User: My target is a DUF488 domain-containing protein from Thermodesulfobacteriota: MSIENSFFSSKAPKERKVCIAKWHRNWSGPRAERFAPSDPNAVDWKAAYRKELESRFPTPSSLRLYLQEIEKRTPDPILCCFELNPEECHRRVLAAFIKENINLDVPEWNGRRHDGQFSLLP

The starting minibinder is: MSVREWIERFMQRVQELMQEIGPDVEVESDYVLYSLRKGLRQQGLASRRNLRLVEAFYDLLQANGYPQITLRELLRNMRRFFRRHLQ

Backbone model:
């Protein structure tokens, strides 16, 4: 089982991208809605999102089953959100949660640089 | 800082990106909305009124058929919309 993280505009293969962002309203590909935070911009968003994950996936088995559902639809999925810097994104919190609960590494997709990557924020 | 001042800085950032990577590079309108909301929250400007304003801008982009929009068109639409709606 290979699961990775990235951002939507990365050079990662588009057919492997799975949306984990609530605000990507126009995304027509696969979604993992149970991994999308309810409020990605909350003041304490890291802690809030972690609690959300714990509530949604109370056991390692529940998390494994959901990951299996994702992989059936999208082999070798790349879980994507908007942020370039994974430290600023809920995907890093998700990766830690998966590692802690089922001992599965979810690395950033290893493309070269973040070509075509830019922030709109000033 | 006011919401008007922050929106001007956002537009200046878009203009800088046009110079750095080209005016015909596209961004997703969902990313535009996400970025506007995030920036407002970071600046303590995420009042209900201000969030409704950026949602209205997003609705304008969707109505004009922009699921993706070039940086050139984004800047043009932002200038028209926000200069009309901000004092």
């Amino acid at each position: 089982m290979s699961i990775e993280n990235s951002f939507f505009s990365s050079k990662a293969p588009k057919e492997r991208k799975v949306c984990i962002a609530k605000w990507h309203r126009n995304w027509s590909g696969p979604r993992a809605e149970r991994f999308a935070p309810s409020d990605p911009n909350a003041v304490d968003w890291k802690a809030a999102y972690r609690k959300e994950l714990e509530s949604r996936f109370p056991t390692p088995s529940s998390l494994r089953l959901y990951l299996q559902e994702i992989e059936k639809r999208t082999p070798d999925p790349i879980l994507c959100c908007f942020e370039l810097n994974p430290e600023e994104c809920h995907r890093r919190v998700l990766a830690a949660f998966i590692k802690e609960n089922i001992n599965l590494d979810v690395p950033e997709w290893n493309g070269r640089r973040h070509d075509g990557q830019f922030s709109l924020l000033p | 800082m006011s919401v008007r001042e922050w929106i001007e800085r956002f537009m200046q950032r878009v203009q800088e990106l046009m110079q750095e990577i080209g005016p015909d590079v596209e961004v997703e309108s969902d990313y535009v909305l996400y970025s506007l909301r995030k920036g407002l929250r970071q600046q303590g400007l995420a009042s209900r009124r201000n969030l409704r304003l950026v949602e209205a801008f997003y609705d304008l982009l969707q109505a004009n058929g922009y699921p993706q929009i070039t940086l050139r068109e984004l800047l043009r639409n932002m200038r028209r919309f926000f200069r009309r709606h901000l004092q």

How does it sit?

Expert: Binder helix 1 lies along target F118 to P122. Helix 2 meets the target's W23 to N26 loop, F82, E83, D39 and N41, while helix 3 reaches target R25 and N26. These structures, and every verdict on binding, are computed rather than measured.

User: What do Y31V, R41T and Q42F do together?

Expert: Y31 contacts target F82 and L120 and hydrogen-bonds to the F118 backbone. R41 engages target D39 and N41, and Q42 grazes target L121. The candidate scores far below the start, which remains the reference. No reliable pose emerges to explain why.

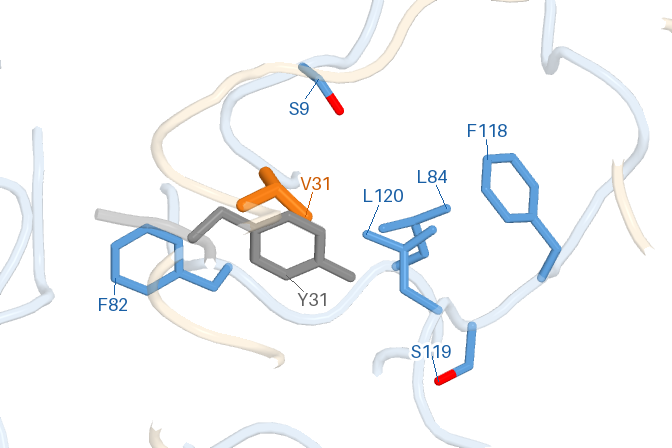
Y31V near target F82, F118 and L120, with the old side chain gray, the new orange and target residues blue. Throughout, dashed lines are the polar contacts of just the one model drawn; a bond that most other predictions lack is treated as absent in the text.

User: And R13K, Y31R and R37H?

Expert: R13 hydrogen-bonds to the target's S119 backbone, Y31 to its F118 backbone, and R37 rests against its W23. The predicted effect is positive, making this the reference. R31 and H37 preserve their predecessors' contacts, while K13 loses the bond and touches target L121 and P122. No single mutation can be credited.

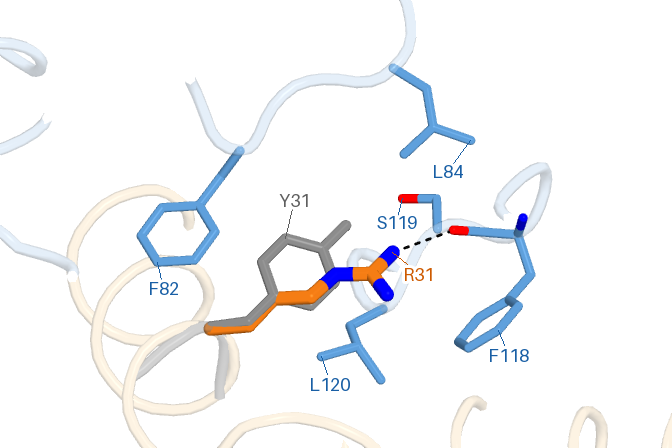
Y31R beside target F82, F118 and L120.

User: What about K13W, D30S and L33F?

Expert: K13 touches target L121 and P122, and L33 target W23 and R25. D30 hydrogen-bonds to target H24, N26 and the backbone of R25 and N26. The combination is predicted to impair binding severely, leaving no dependable pose. Serine may be too short for that network.

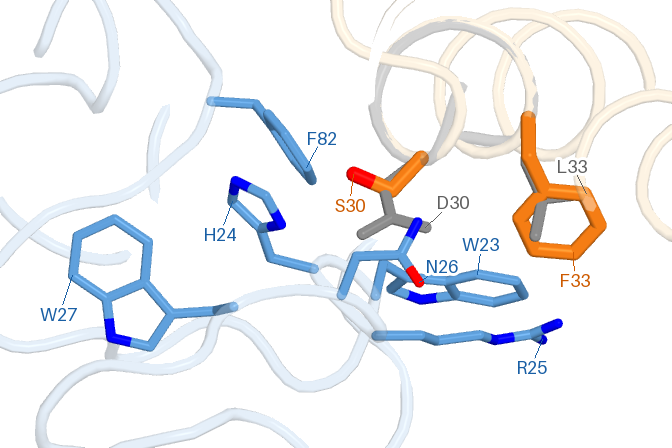
D30S and L33F overlaid on the earlier pose, by target W23 to N26.

User: K13M, D30Q and G39L?

Expert: Besides K13 and the loop-binding D30, this changes G39, which skims target L121. The candidate is expected to be a much weaker binder, and its placement is uncertain. Losing aspartate is again a plausible cause.

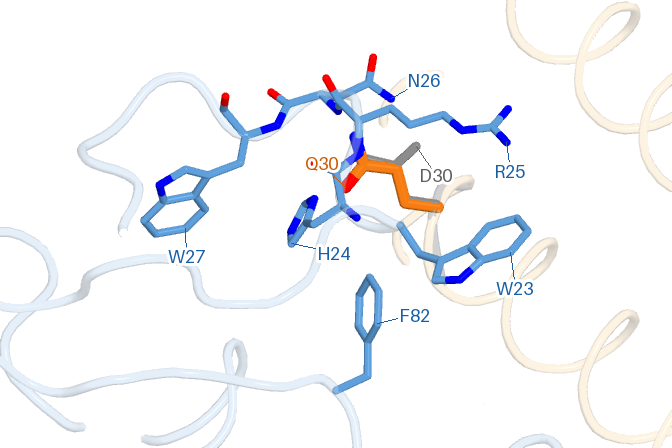
D30Q overlaid on the earlier pose, by target H24 to N26.

User: How do L17I and E55L fare?

Expert: L17 sits against target F118 and L120, and E55 forms a salt bridge with target R25. The pair is predicted to be neutral, so the reference stays. I17 keeps both contacts while L55 hardly reaches R25, suggesting that the bridge is dispensable.

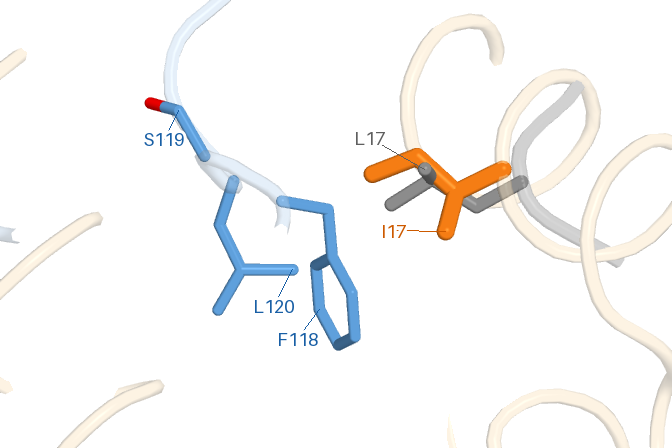
L17I beside target F118 and L120.

User: D30Y, L33I and Q42R?

Expert: D30 and L33 hold the target's W23 to N26 loop, and Q42 brushes its L121. The predicted effect is strongly negative, with no trustworthy pose. Tyrosine may crowd the loop, though the other mutations could contribute.

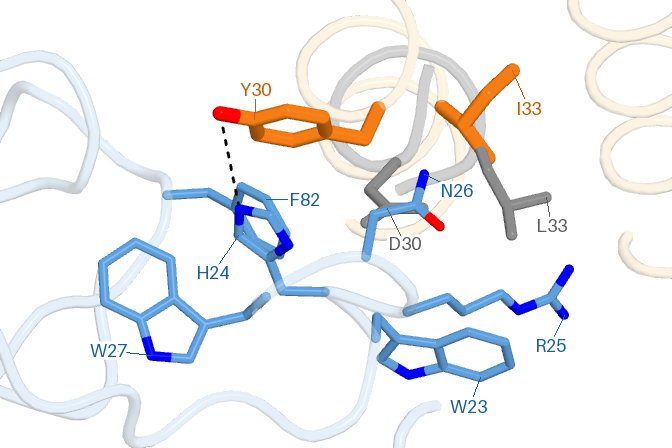
D30Y and L33I near target W23 to N26.

User: What happens with R9K, Y34L and K38R?

Expert: R9 touches target P122. Y34 nestles among target W23, P40, F82 and E83, hydrogen-bonding to E83, with which binder K38 forms a salt bridge. This candidate scores below the reference. K9 keeps its contact, and R38 keeps the bridge and adds a hydrogen bond to target N41. L34 loses P40 and E83, making it the likeliest cause.

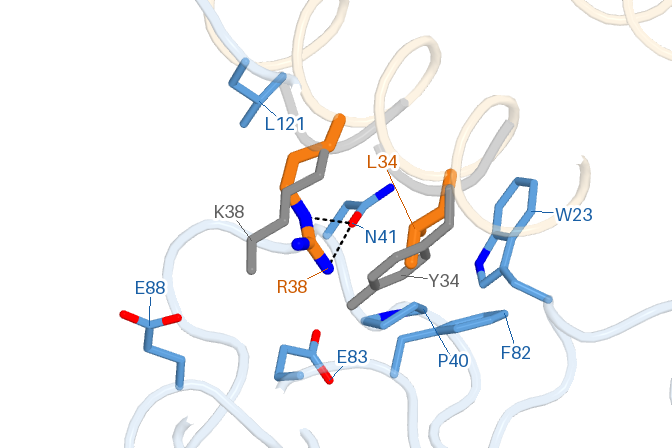
Y34L and K38R among target W23, N41, F82 and E83.

User: And Y34V alone?

Expert: This replaces the same tyrosine between target W23 and E83. It is predicted to be highly deleterious, and no convincing pose remains. Valine probably can neither fill the ring's space nor make up for its hydrogen bond.

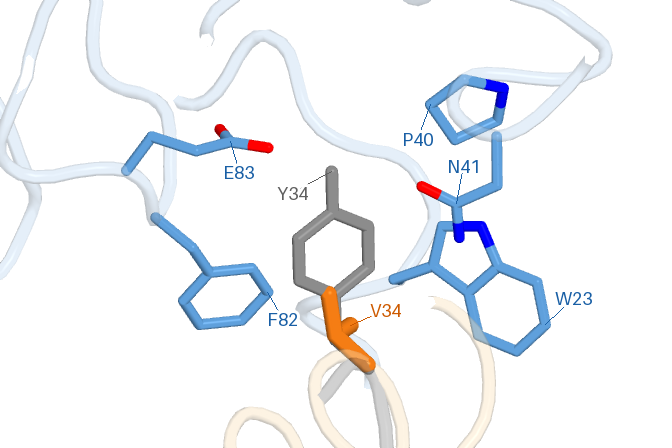
Y34V overlaid on the earlier pose, by target W23, F82 and E83.

User: D30M alone?

Expert: D30 bonds to side chains and backbone along target H24 to N26. Methionine is predicted to impair binding greatly, leaving the pose unresolved. The loop probably needs a compact carboxylate to accept its hydrogen bonds.

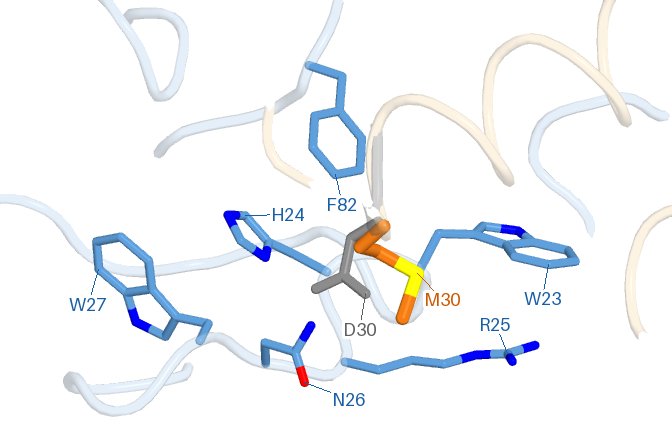
D30M overlaid on the earlier pose, by target H24 to N26.

User: How about K13Q, L17Y and D30I?

Expert: K13 and L17 line the target's F118 to P122 stretch, while D30 grips its H24 to N26 loop. The candidate scores far below the reference and cannot be placed reliably. Isoleucine's nonpolar side chain at position 30 could be explanation enough.

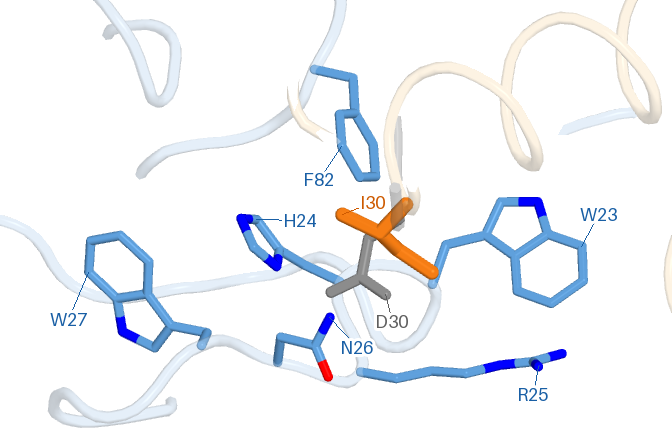
D30I near target H24, R25 and N26.

User: L17M with D30E?

Expert: L17 meets target F118 and L120, and D30 bonds to the same loop. A much weaker binder is expected, without a credible pose. Glutamate keeps the charge but is longer, so reach may matter too, although L17M is not tested separately.

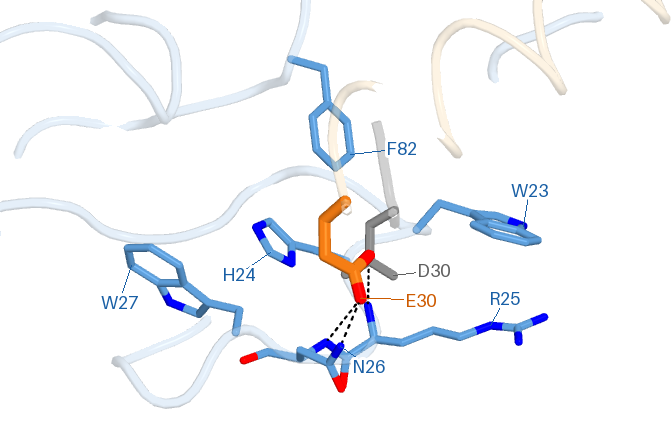
D30E near target H24, R25 and N26.

User: What does L71A do?

Expert: L71, in helix 4, has no lasting contact with the target. The mutation is predicted to improve binding and joins the reference. A71 also stays clear, but binder I21 gains target G116, S29 bonds to target N26, and K13 shifts to target L120. The effect may be indirect, as local contacts don't explain it.

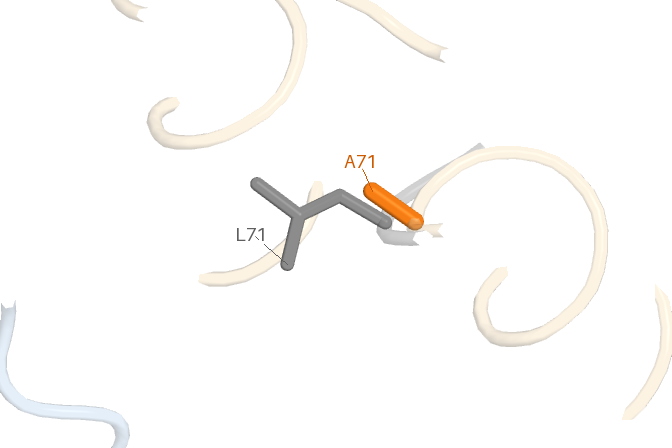
L71A, with no target residue close enough to draw.

User: S29N and R41Q?

Expert: S29 hydrogen-bonds to target N26, while R41 pairs with target D39 and bonds to the N41 backbone. The predicted effect is neutral, and neither mutation is kept. Those bonds disappear, but Q41 still touches N41, and binder Y66 and P67 reach N26, perhaps compensating.

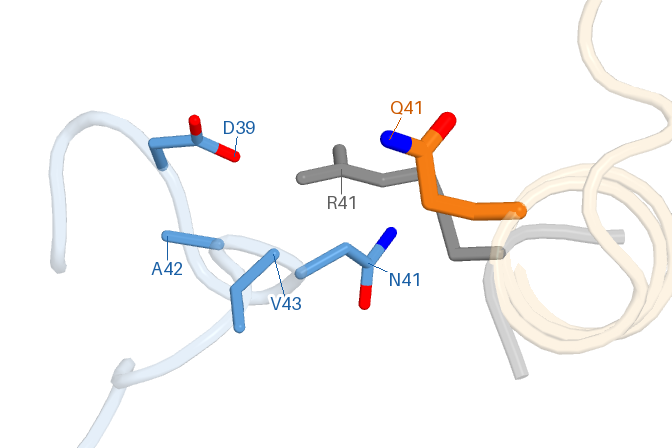
R41Q beside target D39 and N41.

User: What of V32L, Y34V and S35L?

Expert: V32 and S35 lightly touch target L120, while Y34 sits against target W23 and F82 and bonds to E83. The set is predicted to be severely deleterious, with no settled pose. Y34V does that alone, so the others are hard to judge.

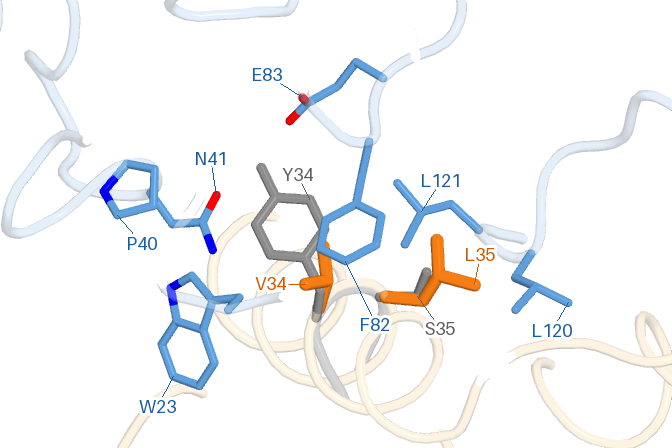
Y34V and S35L overlaid on the earlier pose, by target W23, E83 and L120.

User: R41H with Y58G?

Expert: R41 engages target D39 and N41, and Y58 leans on target R25. This candidate scores far below the reference, its pose unclear. Since glutamine seems tolerated at 41, suspicion falls on glycine, which removes a ring and may loosen helix 3. Histidine could also contribute.

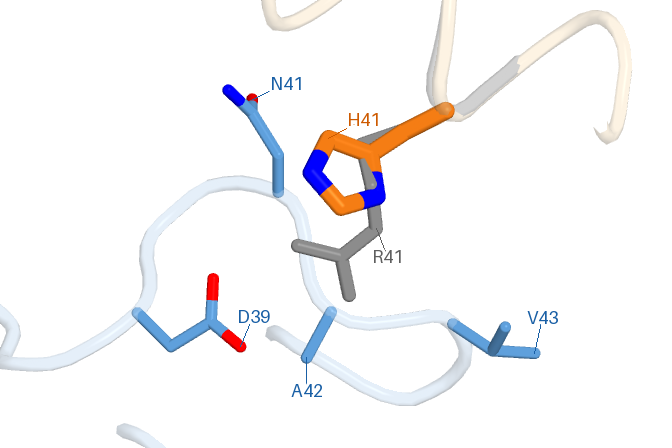
R41H overlaid on the earlier pose, by target D39 and N41.

User: And L33M?

Expert: L33 lies against target W23 and R25. The predicted effect is negative. M33 retains only W23, suggesting that leucine's shape fits between them better.

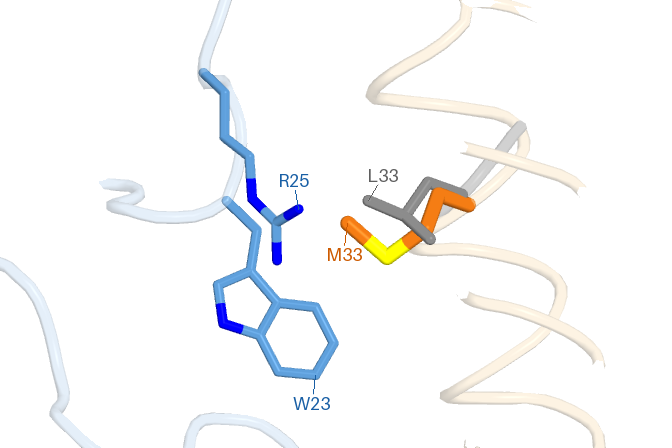
L33M beside target W23 and R25.

User: I21A with S29N?

Expert: I21 contacts target G116 and F118, and S29 bonds to target N26. The pair is predicted to be beneficial, and this candidate becomes the reference. A21 has no stable contact and N29 only grazes N26, while binder Y66 reaches N26 and K13 regains target L121 and P122. The binder may settle differently, but neither mutation is isolated.

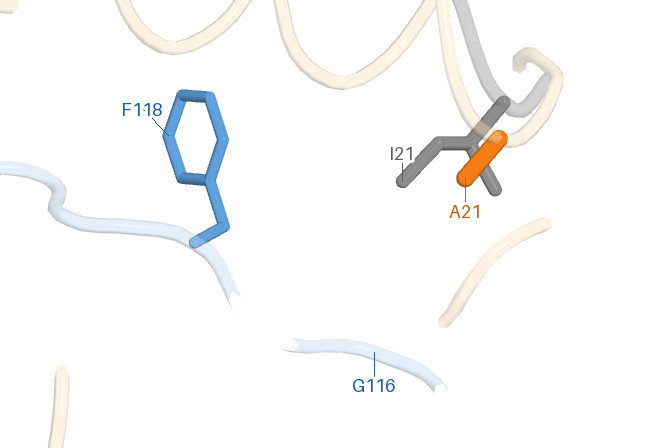
I21A near target G116 and F118.

User: What about L33I and Y34F?

Expert: L33 touches target W23 and R25, and Y34 hydrogen-bonds to target E83. This is expected to be a far weaker binder. F34 keeps the ring contacts without the bond, and I33 loses R25. Either loss, or both, could be responsible.

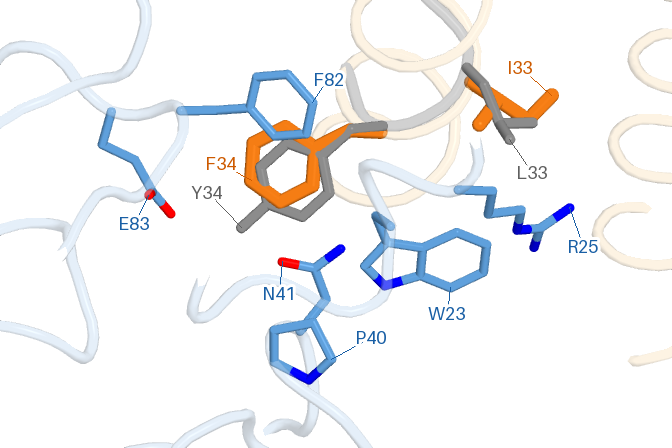
Y34F and L33I among target W23, R25, F82 and E83.

User: And R31F?

Expert: R31 rests on target F82 and L120 and bonds to the F118 backbone. The mutation is predicted to impair binding. F31 keeps the packing but lacks the hydrogen bond that both tyrosine and arginine supply, which probably explains the drop.

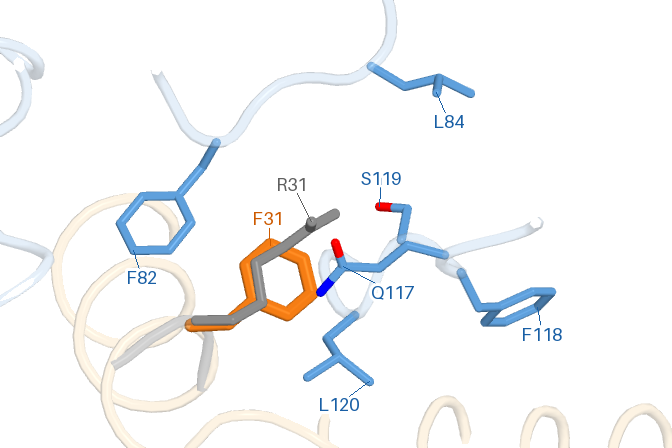
R31F beside target F82, F118 and L120.

User: Which design is best overall, and what does this target want?

Expert: The best carries R13K, I21A, S29N, Y31R, R37H and L71A. It is predicted to bind far better than the start, with a confidently modelled interface: MSVREWIERFMQKVQELMQEAGPDVEVENDRVLYSLHKGLRQQGLASRRNLRLVEAFYDLLQANGYPQITARELLRNMRRFFRRHLQ

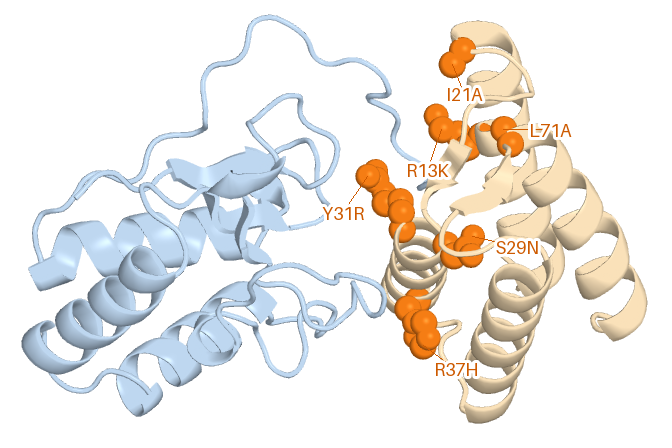
The final complex, with the target pale blue, the binder pale orange and side chains differing from the start as orange spheres.

The predictions favor an interface built on binder helix 2. They call for aspartate at 30 to hydrogen-bond with target H24 to N26, and tyrosine at 34 to meet target W23 and F82 while bonding to E83. Leucine suits position 33, spanning target W23 and R25. Position 31 prefers a long side chain that packs and also donates a hydrogen bond to the target's F118 backbone.

Around this core, helix 1 covers target F118 to P122, and binder K38 pairs with target E83. The salt bridges from binder R41 and E55 appear replaceable, and alanine serves at 21 and 71. The predictions argue against replacing D30, shrinking Y34 or putting a purely nonpolar side chain at 31, and, less certainly, against removing Y34's hydroxyl or placing glycine at 58.